Designing an antibody Fv against a HARE-type helix-turn-helix protein

The target is an HTH HARE-type domain-containing protein from Mycoplasmatota, possibly a single domain of it: MKTMLDVAIEFLLEKSGGSQYMEFDTIFDEVEAQLKPKWEKEAAQKELDYSKIRQNKIGELYRLLTVDSRFERNNQGLWITREGFE

The starting binder is an antibody Fv: VH: EVQLVQSGAEVKKPGASVKVSCKASGYTSTIDAIHWVRQAPGQGLEWIGGIDLNTGYAKYRQKFQGRVTMTADTSTSTVYMELSSLRSEDTAVYYCARQVLDYDSDYPSGLVDVWGQGTLVTVSS VL: DVQVTQSPSSLSASVGDRVTITCRSSQSLDHKYVIPMLSWYLHKPGKAPQLLIYEASNRLSGVPDRFSGSGSGTDFTLTISSLQPEDFATYYCMQDDNKSLTFGQGTKVEIK

Computed backbone of the complex, before any changes:
Amino acid sequence: MKTMLDVAIEFLLEKSGGSQYMEFDTIFDEVEAQLKPKWEKEAAQKELDYSKIRQNKIGELYRLLTVDSRFERNNQGLWITREGFE
Amino acid sequence: EVQLVQSGAEVKKPGASVKVSCKASGYTSTIDAIHWVRQAPGQGLEWIGGIDLNTGYAKYRQKFQGRVTMTADTSTSTVYMELSSLRSEDTAVYYCARQVLDYDSDYPSGLVDVWGQGTLVTVSS
Amino acid sequence: DVQVTQSPSSLSASVGDRVTITCRSSQSLDHKYVIPMLSWYLHKPGKAPQLLIYEASNRLSGVPDRFSGSGSGTDFTLTISSLQPEDFATYYCMQDDNKSLTFGQGTKVEIK
């Protein structure tokens, strides 16, 4: 249903008001909190440890934030939504 | 299979504008981005800018800011790059390239993997 | 903007040689949890660039095993373990830093 990016954009807009930079780790923790049941199911289906799935999701979210136009990263590695998204 | 087909070669005078098109076929997604990259004779690859097809947001390399505009027509799956105030050093082959933004695919996002055939733009007096 | 610098700018080699090309970024591409957004391309005259390696070390499906990528932080390497006739081309690294795509200057691999 919700994707990792759906959760990430909603979280940044809600928690920071869209105006404050946030750590990647903080964004990922929220994404994990909302999507963990889906990822646990994926781990079971693939016969993998949850930690392996989690590591892949960390990398995937970082790639998605890097290339998605709705997100910006500053020189200190902190993330914010690009102005104009709601 | 995704293909990007670009418009044909252009010959322009200094000071004119050129508009190059890039049409996606075979597989069309509004979740991807299209980048424009050029290669002048004897030079390397140079990124010009890109446009996110889902949001319409465009970003440009600083040196082209003010001279380049990128737009998309999602109804025809076509992206355009317009470069104005042409100079002789703008003579180059211009490529469009797809960057994967698919959020639900097993295919890695962020790859710039499919390129158009290139469009030669010659700027001469 | 992040700058990426390749070396060498050109090299001559024979079929069967091991070839190493380096790419240095002006800023670290690492995050403690993620893989660098650094790619390698092959480019021949009259053809579009071809993606070989993404995320520093992942070979794109269909790319021969002789191509490998490595590195982290600011230093990255493309290695061709046994050069083949079709590998004579210009190679580019490319970095995506969220703001821009930046290509290295290119490394031309020529037949000796």
């Amino acid at each position: 249903m919700k994707t990792m990016l759906d959760v990430a954009i909603e979280f940044l807009l809600e928690k920071s008001g869209g105006s404050q930079y946030m750590e990647f780790d903080t964004i990922f923790d929220e994404v994990e909190a909302q999507l963990k049941p889906k990822w646990e199911k994926e781990a079971a289906q693939k016969e993998l440890d949850y930690s392996k799935i989690r590591q892949n999701k960390i990398g995937e979210l970082y790639r998605l934030l890097t290339v998605d136009s709705r997100f910006e990263r500053n020189n200190q590695g902190l993330w914010i939504t690009r102005e104009g998204f709601e | 299979e995704v293909q990007l087909v670009q418009s044909g070669a252009e010959v322009k005078k200094p000071g004119a504008s050129v508009k190059v098109s890039c049409k996606a076929s075979g597989y069309t997604s509004t979740i991807d981005a299209i980048h424009w990259v050029r290669q002048a004779p004897g030079q390397g690859l140079e990124w010009i800018g890109g446009i996110d097809l889902n949001t319409g947001y465009a970003k440009y390399r600083q040196k082209f800011q003010g001279r380049v505009t990128m737009t998309a027509d999602t109804s025809t799956s076509t992206v355009y790059m317009e470069l104005s105030s042409l100079r002789s050093e703008d003579t180059a082959v211009y490529y469009c390239a797809r960057q994967v933004l698919d959020y639900d695919s097993d295919y890695p996002s962020g790859l710039v993997d499919v390129w158009g055939q290139g469009t030669l733009v010659t700027v001469s007096s | 903007d992040v700058q990426v610098t390749q070396s060498p700018s050109s090299l001559s080699a024979s079929v069967g040689d091991r070839v190493t090309i380096t790419c240095r970024s002006s800023q670290s591409l690492d995050h403690k949890y993620v893989i660098p957004m650094l790619s390698w391309y092959l480019h021949k005259p009259g053809k579009a660039p071809q993606l070989l390696i993404y995320e520093a070390s992942n070979r794109l499906s269909g790319v021969p095993d002789r191509f490998s990528g490595s590195g982290s932080g600011t230093d990255f390497t493309l290695t061709i373990s046994s050069l083949q006739p079709e590998d004579f081309a210009t190679y580019y690294c490319m970095q995506d830093d969220n703001k821009s795509l930046t290509f290295g200057q290119g490394t031309k691999v020529e037949i000796k």

The site centers on a target helix that includes E60, Y62, R63, L64, T66 and V67. It continues through the D68 to R70 loop into a strand carrying F71, E72 and R73, and takes in residues from elsewhere in the target, such as F24, D25 and R82. Numbering runs sequentially along each chain rather than by an antibody scheme, and binder residues are marked heavy-chain or light-chain.

All structures here are predicted, and each effect comes from comparing modelled interfaces, with nothing measured. Each mutant is built on and judged against the template, meaning the best design so far.

1. With heavy-chain L101R, computed binding goes down. In the template, this CDR-H3 leucine rests against target V67, pairing two nonpolar side chains. The mutant cannot be placed reliably on the target, so its contacts are unknown. A long, charged arginine is plausibly a poor partner for the valine, and the leucine stays.

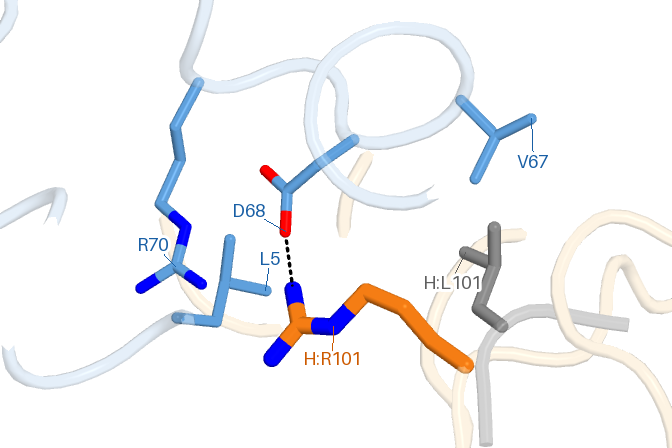
Heavy-chain L101R, with the old side chain in gray, the new one in orange, and target L5, V67, D68 and R70 in blue. Here and below, any dashes link polar atoms that lie close in one sampled model; the description keeps to bonds found in a majority of the models.

2. Light-chain H31L leaves computed binding about where it was. The histidine, in CDR-L1, lies against target Y62, whereas the leucine finds no consistent partner. That ring contact seems to contribute little in this template, which remains as it is.

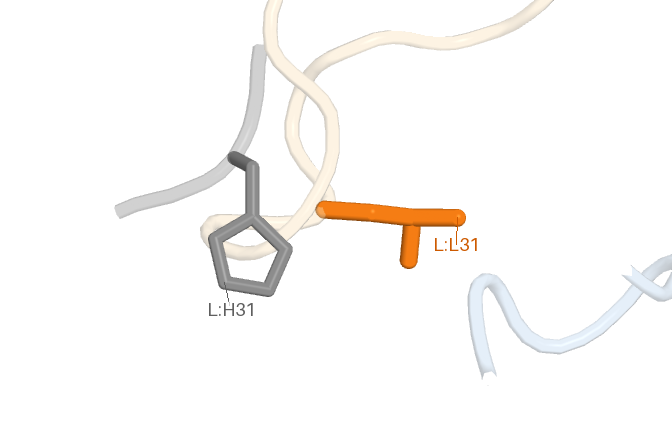
Light-chain H31L, with the old binder laid onto the new pose and no target residue near enough to draw.

3. Light-chain E55G sends computed binding down. The CDR-L2 glutamate sits against target R63 and forms a salt bridge with it. Glycine has no side chain to supply either the charge or the contact. Their loss is the likely cause, although the mutant yields no dependable structure in which to check it. The glutamate is kept.

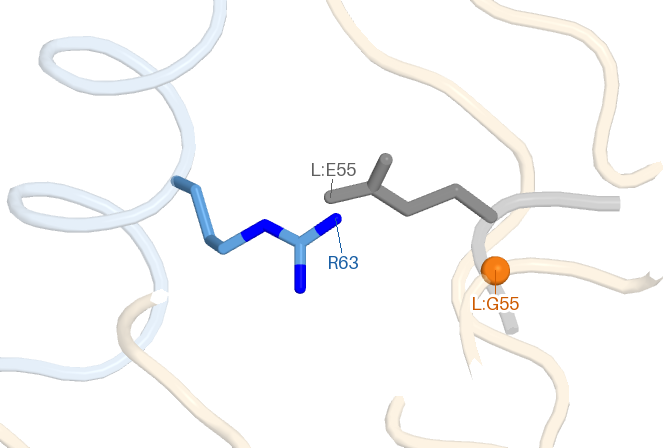
Light-chain E55G beside target R63.

4. For light-chain K99D, computed binding goes down. This CDR-L3 lysine only grazes target R73 and N75, and the mutant's placement is uncertain, so the contacts do not explain the result. An arginine nearby is evidently not enough to make an acidic residue useful. The template keeps its lysine.

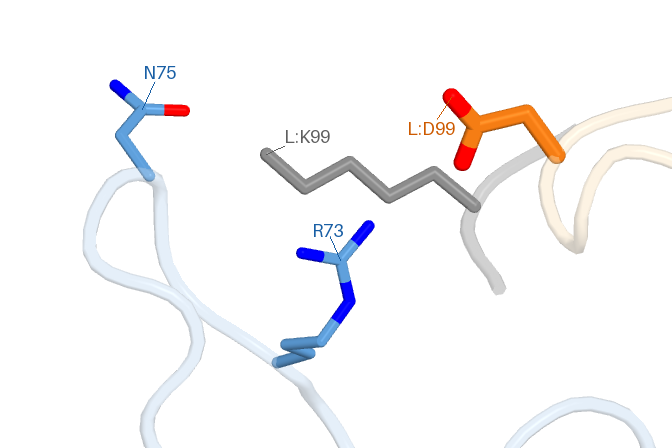
Light-chain K99D near target R73 and N75.

5. Heavy-chain G110I drives computed binding far up. The CDR-H3 glycine hardly reaches target V67, but isoleucine lies against R63, T66 and V67 on the target helix. It probably fills an empty space with nonpolar surface, and its branched side chain may also restrain the loop. The whole Fv shifts: heavy-chain K59 gains a salt bridge to target E72, and heavy-chain Y107 meets target N56 and R63. In exchange, heavy-chain Q99 leaves target V67, and heavy-chain Y103 leaves target L5 and L64. This mutant becomes the template.

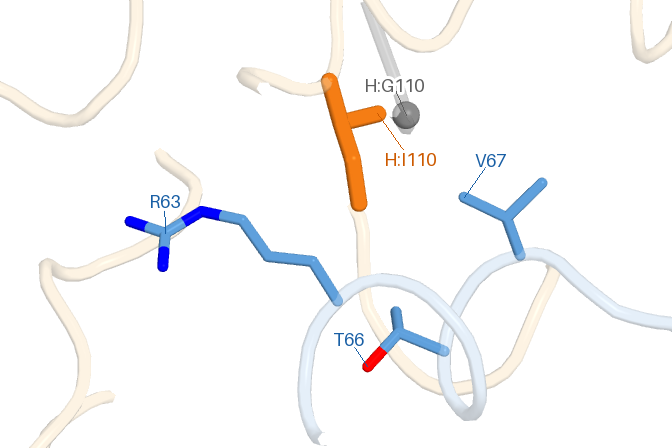
Heavy-chain G110I with target R63, T66 and V67.

6. When heavy-chain P108L is introduced, computed binding goes down. The CDR-H3 proline contacts target E60, and its backbone hydrogen-bonds to target R63. Leucine keeps that bond but touches target L64 instead of E60. Light-chain H31 gains a hydrogen bond to target Y62, and light-chain Y33 adds contacts with target F24 and D25. However, heavy-chain K59, Y107 and I110 lose target E72, N56 and T66, respectively. In this setting the losses appear to outweigh the gains, and the template is unchanged.

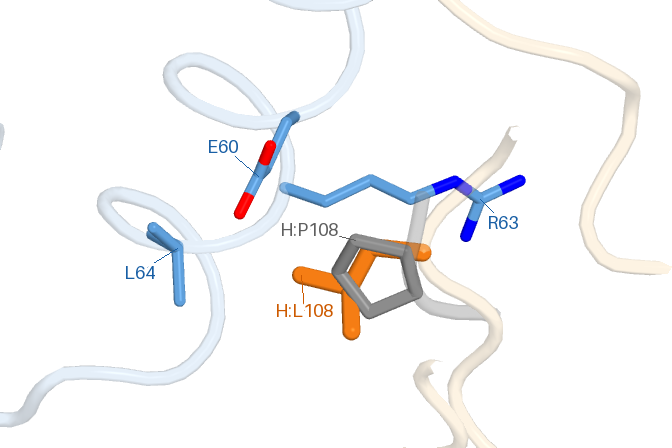
Heavy-chain P108L with target E60, R63 and L64.

7. Heavy-chain Y57D takes computed binding down sharply. The CDR-H2 tyrosine lies against target S69 and R82. Aspartate could in principle pair with the arginine, but it is much shorter and lacks the ring's broad face. No trustworthy complex emerges for the mutant, so lost packing is only an inference. The tyrosine stays.

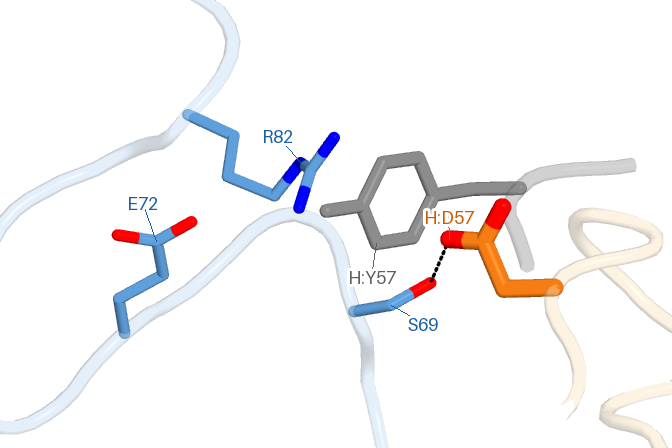
Heavy-chain Y57D near target S69, E72 and R82.

8. In the double mutant heavy-chain D52T/light-chain E55Y, computed binding goes far down. Heavy-chain D52, in CDR-H2, hydrogen-bonds to both the side chain and backbone of target S69, despite lying near the like charge of target D68. Light-chain E55 supplies the salt bridge to target R63, which tyrosine cannot form. The mutant's position on the target is unresolved, and neither mutation can be blamed alone, though the result agrees with mutant 3 on the value of the glutamate. Neither is kept.

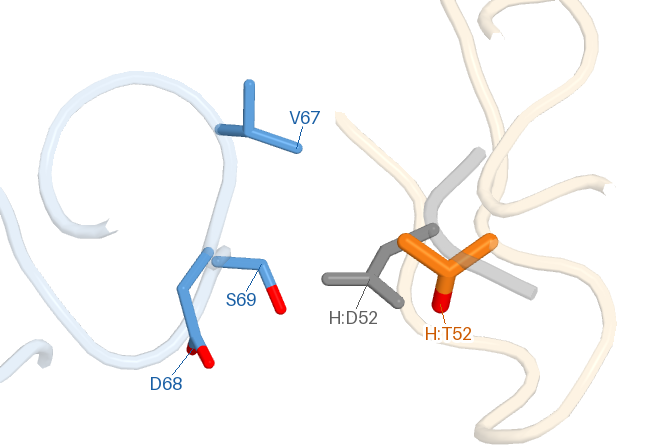
Heavy-chain D52T, with the mutant laid onto the earlier design's pose, near target V67, D68 and S69.

9. With light-chain I35P, computed binding goes up. Both side chains at this CDR-L1 position only brush target R63, so direct contact does not account for the change. Nearby, light-chain H31 gains a hydrogen bond to target Y62 and light-chain Y33 reaches target F24, while heavy-chain L101 picks up target L64. Heavy-chain K59 loses its salt bridge to target E72, and light-chain N98 no longer rests against target R73. Proline restricts the backbone, and it may hold CDR-L1 in a shape that presents its neighbors better. The mutation is carried forward.

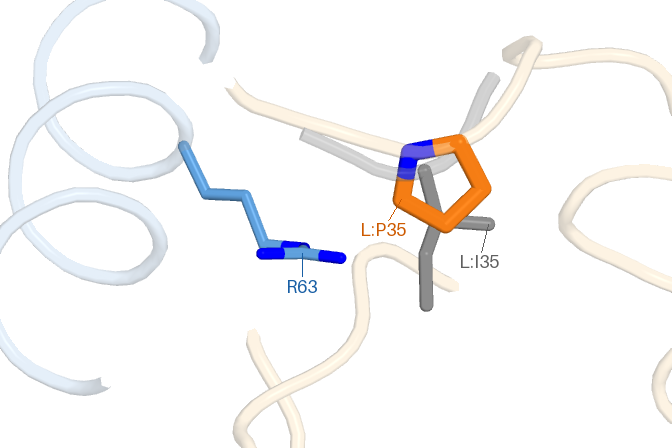
Light-chain I35P beside target R63.

10. Light-chain Y33M makes little difference to computed binding. The CDR-L1 tyrosine contacts target F24, D25, I58 and Y62, with a hydrogen bond to D25. Methionine gives up the aspartate but keeps the largely nonpolar partners. Covering this patch therefore seems to matter more than the hydrogen bond does. The template retains tyrosine.

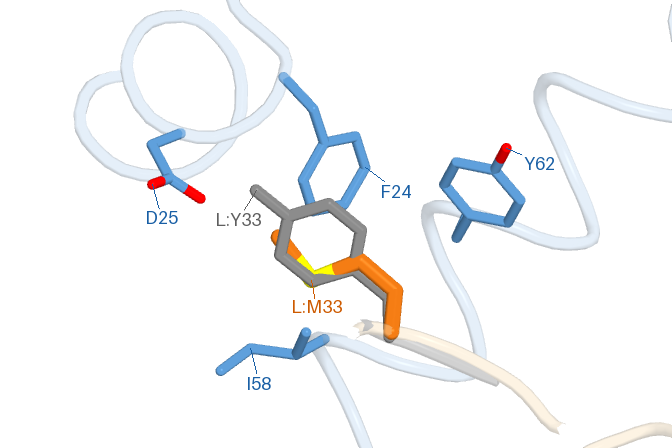
Light-chain Y33M among target F24, D25, I58 and Y62.

11. After heavy-chain P108G, computed binding holds about steady. Glycine loses the proline's contact with target E60 but preserves the backbone hydrogen bond to target R63. Neither the proline ring nor its rigidity appears essential here, but the mutation offers no advantage and is not adopted.

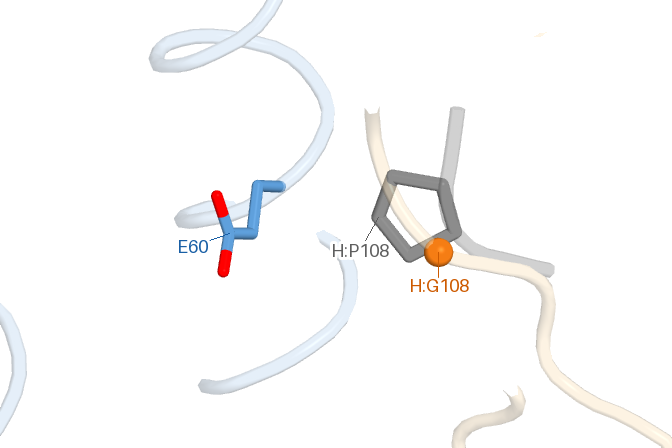
Heavy-chain P108G beside target E60.

12. Heavy-chain Y57E/light-chain D97Y brings computed binding down. The new glutamate forms a salt bridge with target R82, replacing the ring's packing against target S69 and R82. In CDR-L3 the reverse trade occurs: a salt bridge to target R73 gives way to a tyrosine that lies against it and hydrogen-bonds to the backbone of target N74. Light-chain M37 and N98 gain contacts with target Y62 and R73, but light-chain H31 loses its hydrogen bond to target Y62 and light-chain Y33 lets go of target D25. Mutant 7 makes the missing heavy-chain ring a reasonable suspect, although this pair does not isolate it. The template stands.

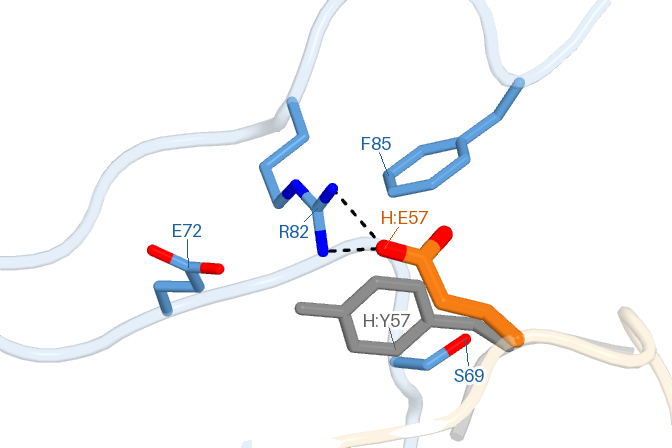
Heavy-chain Y57E with target S69, E72, R82 and F85.

13. For heavy-chain S109D/light-chain D97L, computed binding is essentially unchanged. Serine and aspartate at the CDR-H3 position both make only glancing contact with target R63. The light-chain leucine gives up the salt bridge to target R73, and heavy-chain L101 slips off target L64. That salt bridge looks dispensable, unless the two mutations offset each other. Neither enters the template.

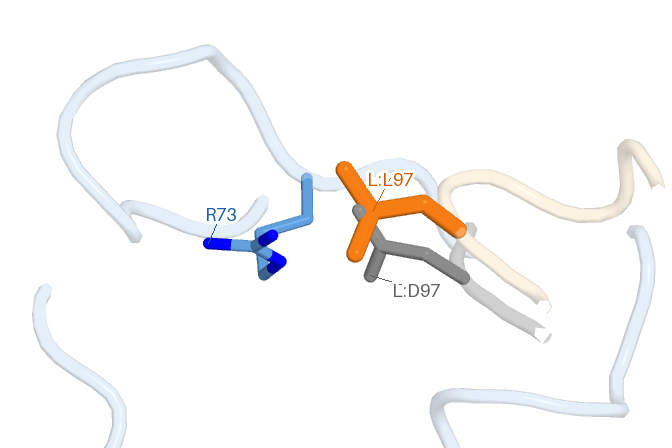
Light-chain D97L beside target R73.

14. Heavy-chain P108L/light-chain N98D moves computed binding up. The leucine now spans target E60, R63 and L64, where proline offered the E60 contact and a backbone hydrogen bond to R63. In CDR-L3, the asparagine's hydrogen bond to the backbone of target R73 disappears, and the aspartate has no lasting partner. Its neighbor, light-chain D97, gains a backbone hydrogen bond to that arginine, and light-chain V34 meets target G59. Heavy-chain D32, L101 and I110 lose their packing against target V67, R63 and T66, respectively. The same leucine lowers computed binding in mutant 6, so the difference may come from light-chain N98D, from the light-chain I35P now present, or from how they combine with it. Both new mutations join the template.

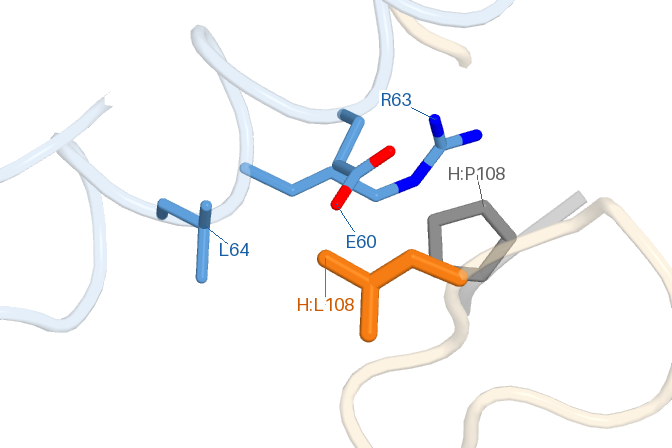
Heavy-chain P108L alongside target E60, R63 and L64.

15. With heavy-chain D32R, computed binding stays roughly level. The CDR-H1 aspartate scarcely reaches target V67, whereas arginine lies against target V67 and D68 and forms a salt bridge with the latter. The added contacts bring no evident benefit, perhaps because ordering a flexible side chain and stripping water from the charges cost as much as the pairing returns. The template is unchanged.

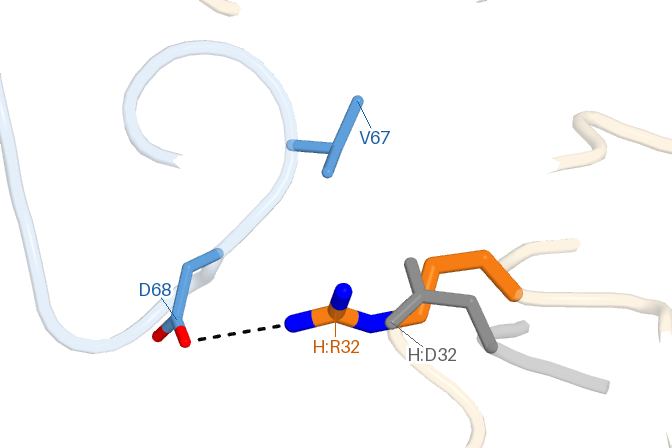
Heavy-chain D32R with target V67 and D68.

16. Light-chain K99F pulls computed binding down steeply. Peripheral in the starting design, this lysine now hydrogen-bonds to the backbone of target L65, T66, D68 and F71 and rests against T66. Its ammonium group suits the carbonyl oxygens exposed where a helix ends and turns into a loop. Phenylalanine merely skims target T66, and light-chain D97 also loses its backbone bond to target R73. Neither phenylalanine nor the aspartate of mutant 4 offers a positive, hydrogen-donating side chain, which may explain both results. The lysine stays.

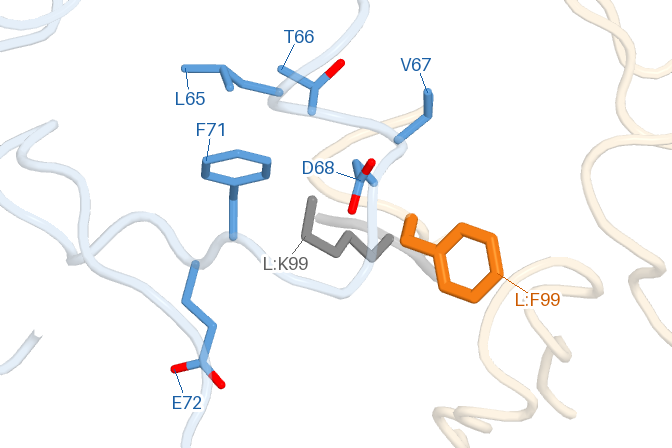
Light-chain K99F with target L65, T66, V67, D68, F71 and E72.

The best design overall is mutant 14, which carries heavy-chain P108L/G110I and light-chain I35P/N98D. Its computed binding is far above that of the start, and its interface is predicted with confidence.

Its sequence is: VH: EVQLVQSGAEVKKPGASVKVSCKASGYTSTIDAIHWVRQAPGQGLEWIGGIDLNTGYAKYRQKFQGRVTMTADTSTSTVYMELSSLRSEDTAVYYCARQVLDYDSDYLSILVDVWGQGTLVTVSS VL: DVQVTQSPSSLSASVGDRVTITCRSSQSLDHKYVPPMLSWYLHKPGKAPQLLIYEASNRLSGVPDRFSGSGSGTDFTLTISSLQPEDFATYYCMQDDDKSLTFGQGTKVEIK

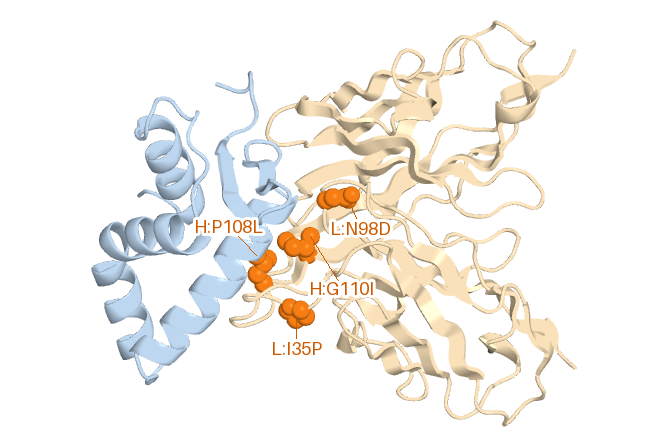
The whole final complex, with the target in pale blue, the binder in pale orange, and side chains that differ from the start as orange spheres.

For this target, the predictions favor nonpolar side chains against the helix around R63 to V67. Isoleucine at heavy-chain 110 is the clearest case, and leucine is preferred to arginine at heavy-chain 101. Leucine at heavy-chain 108 is favored only in the company of light-chain P35 and D98. Toward target F24, I58 and Y62, either tyrosine or methionine serves at light-chain 33, while proline at light-chain 35 probably helps by shaping the loop.

Around this core, the predictions favor lysine at light-chain 99 for the backbone at the end of the target helix, glutamate at light-chain 55 for target R63, and tyrosine at heavy-chain 57 for target S69 and R82. Aspartate at heavy-chain 52 is sensible to keep for target S69, though it is never changed alone.

The changes to avoid are an acid at heavy-chain 57, an acid or aromatic ring at light-chain 99, and removal of the charge at light-chain 55. Salt bridges to target D68 or R73 appear to add little, so the predictions favor covering the helix and preserving its polar anchors over collecting more charge pairs.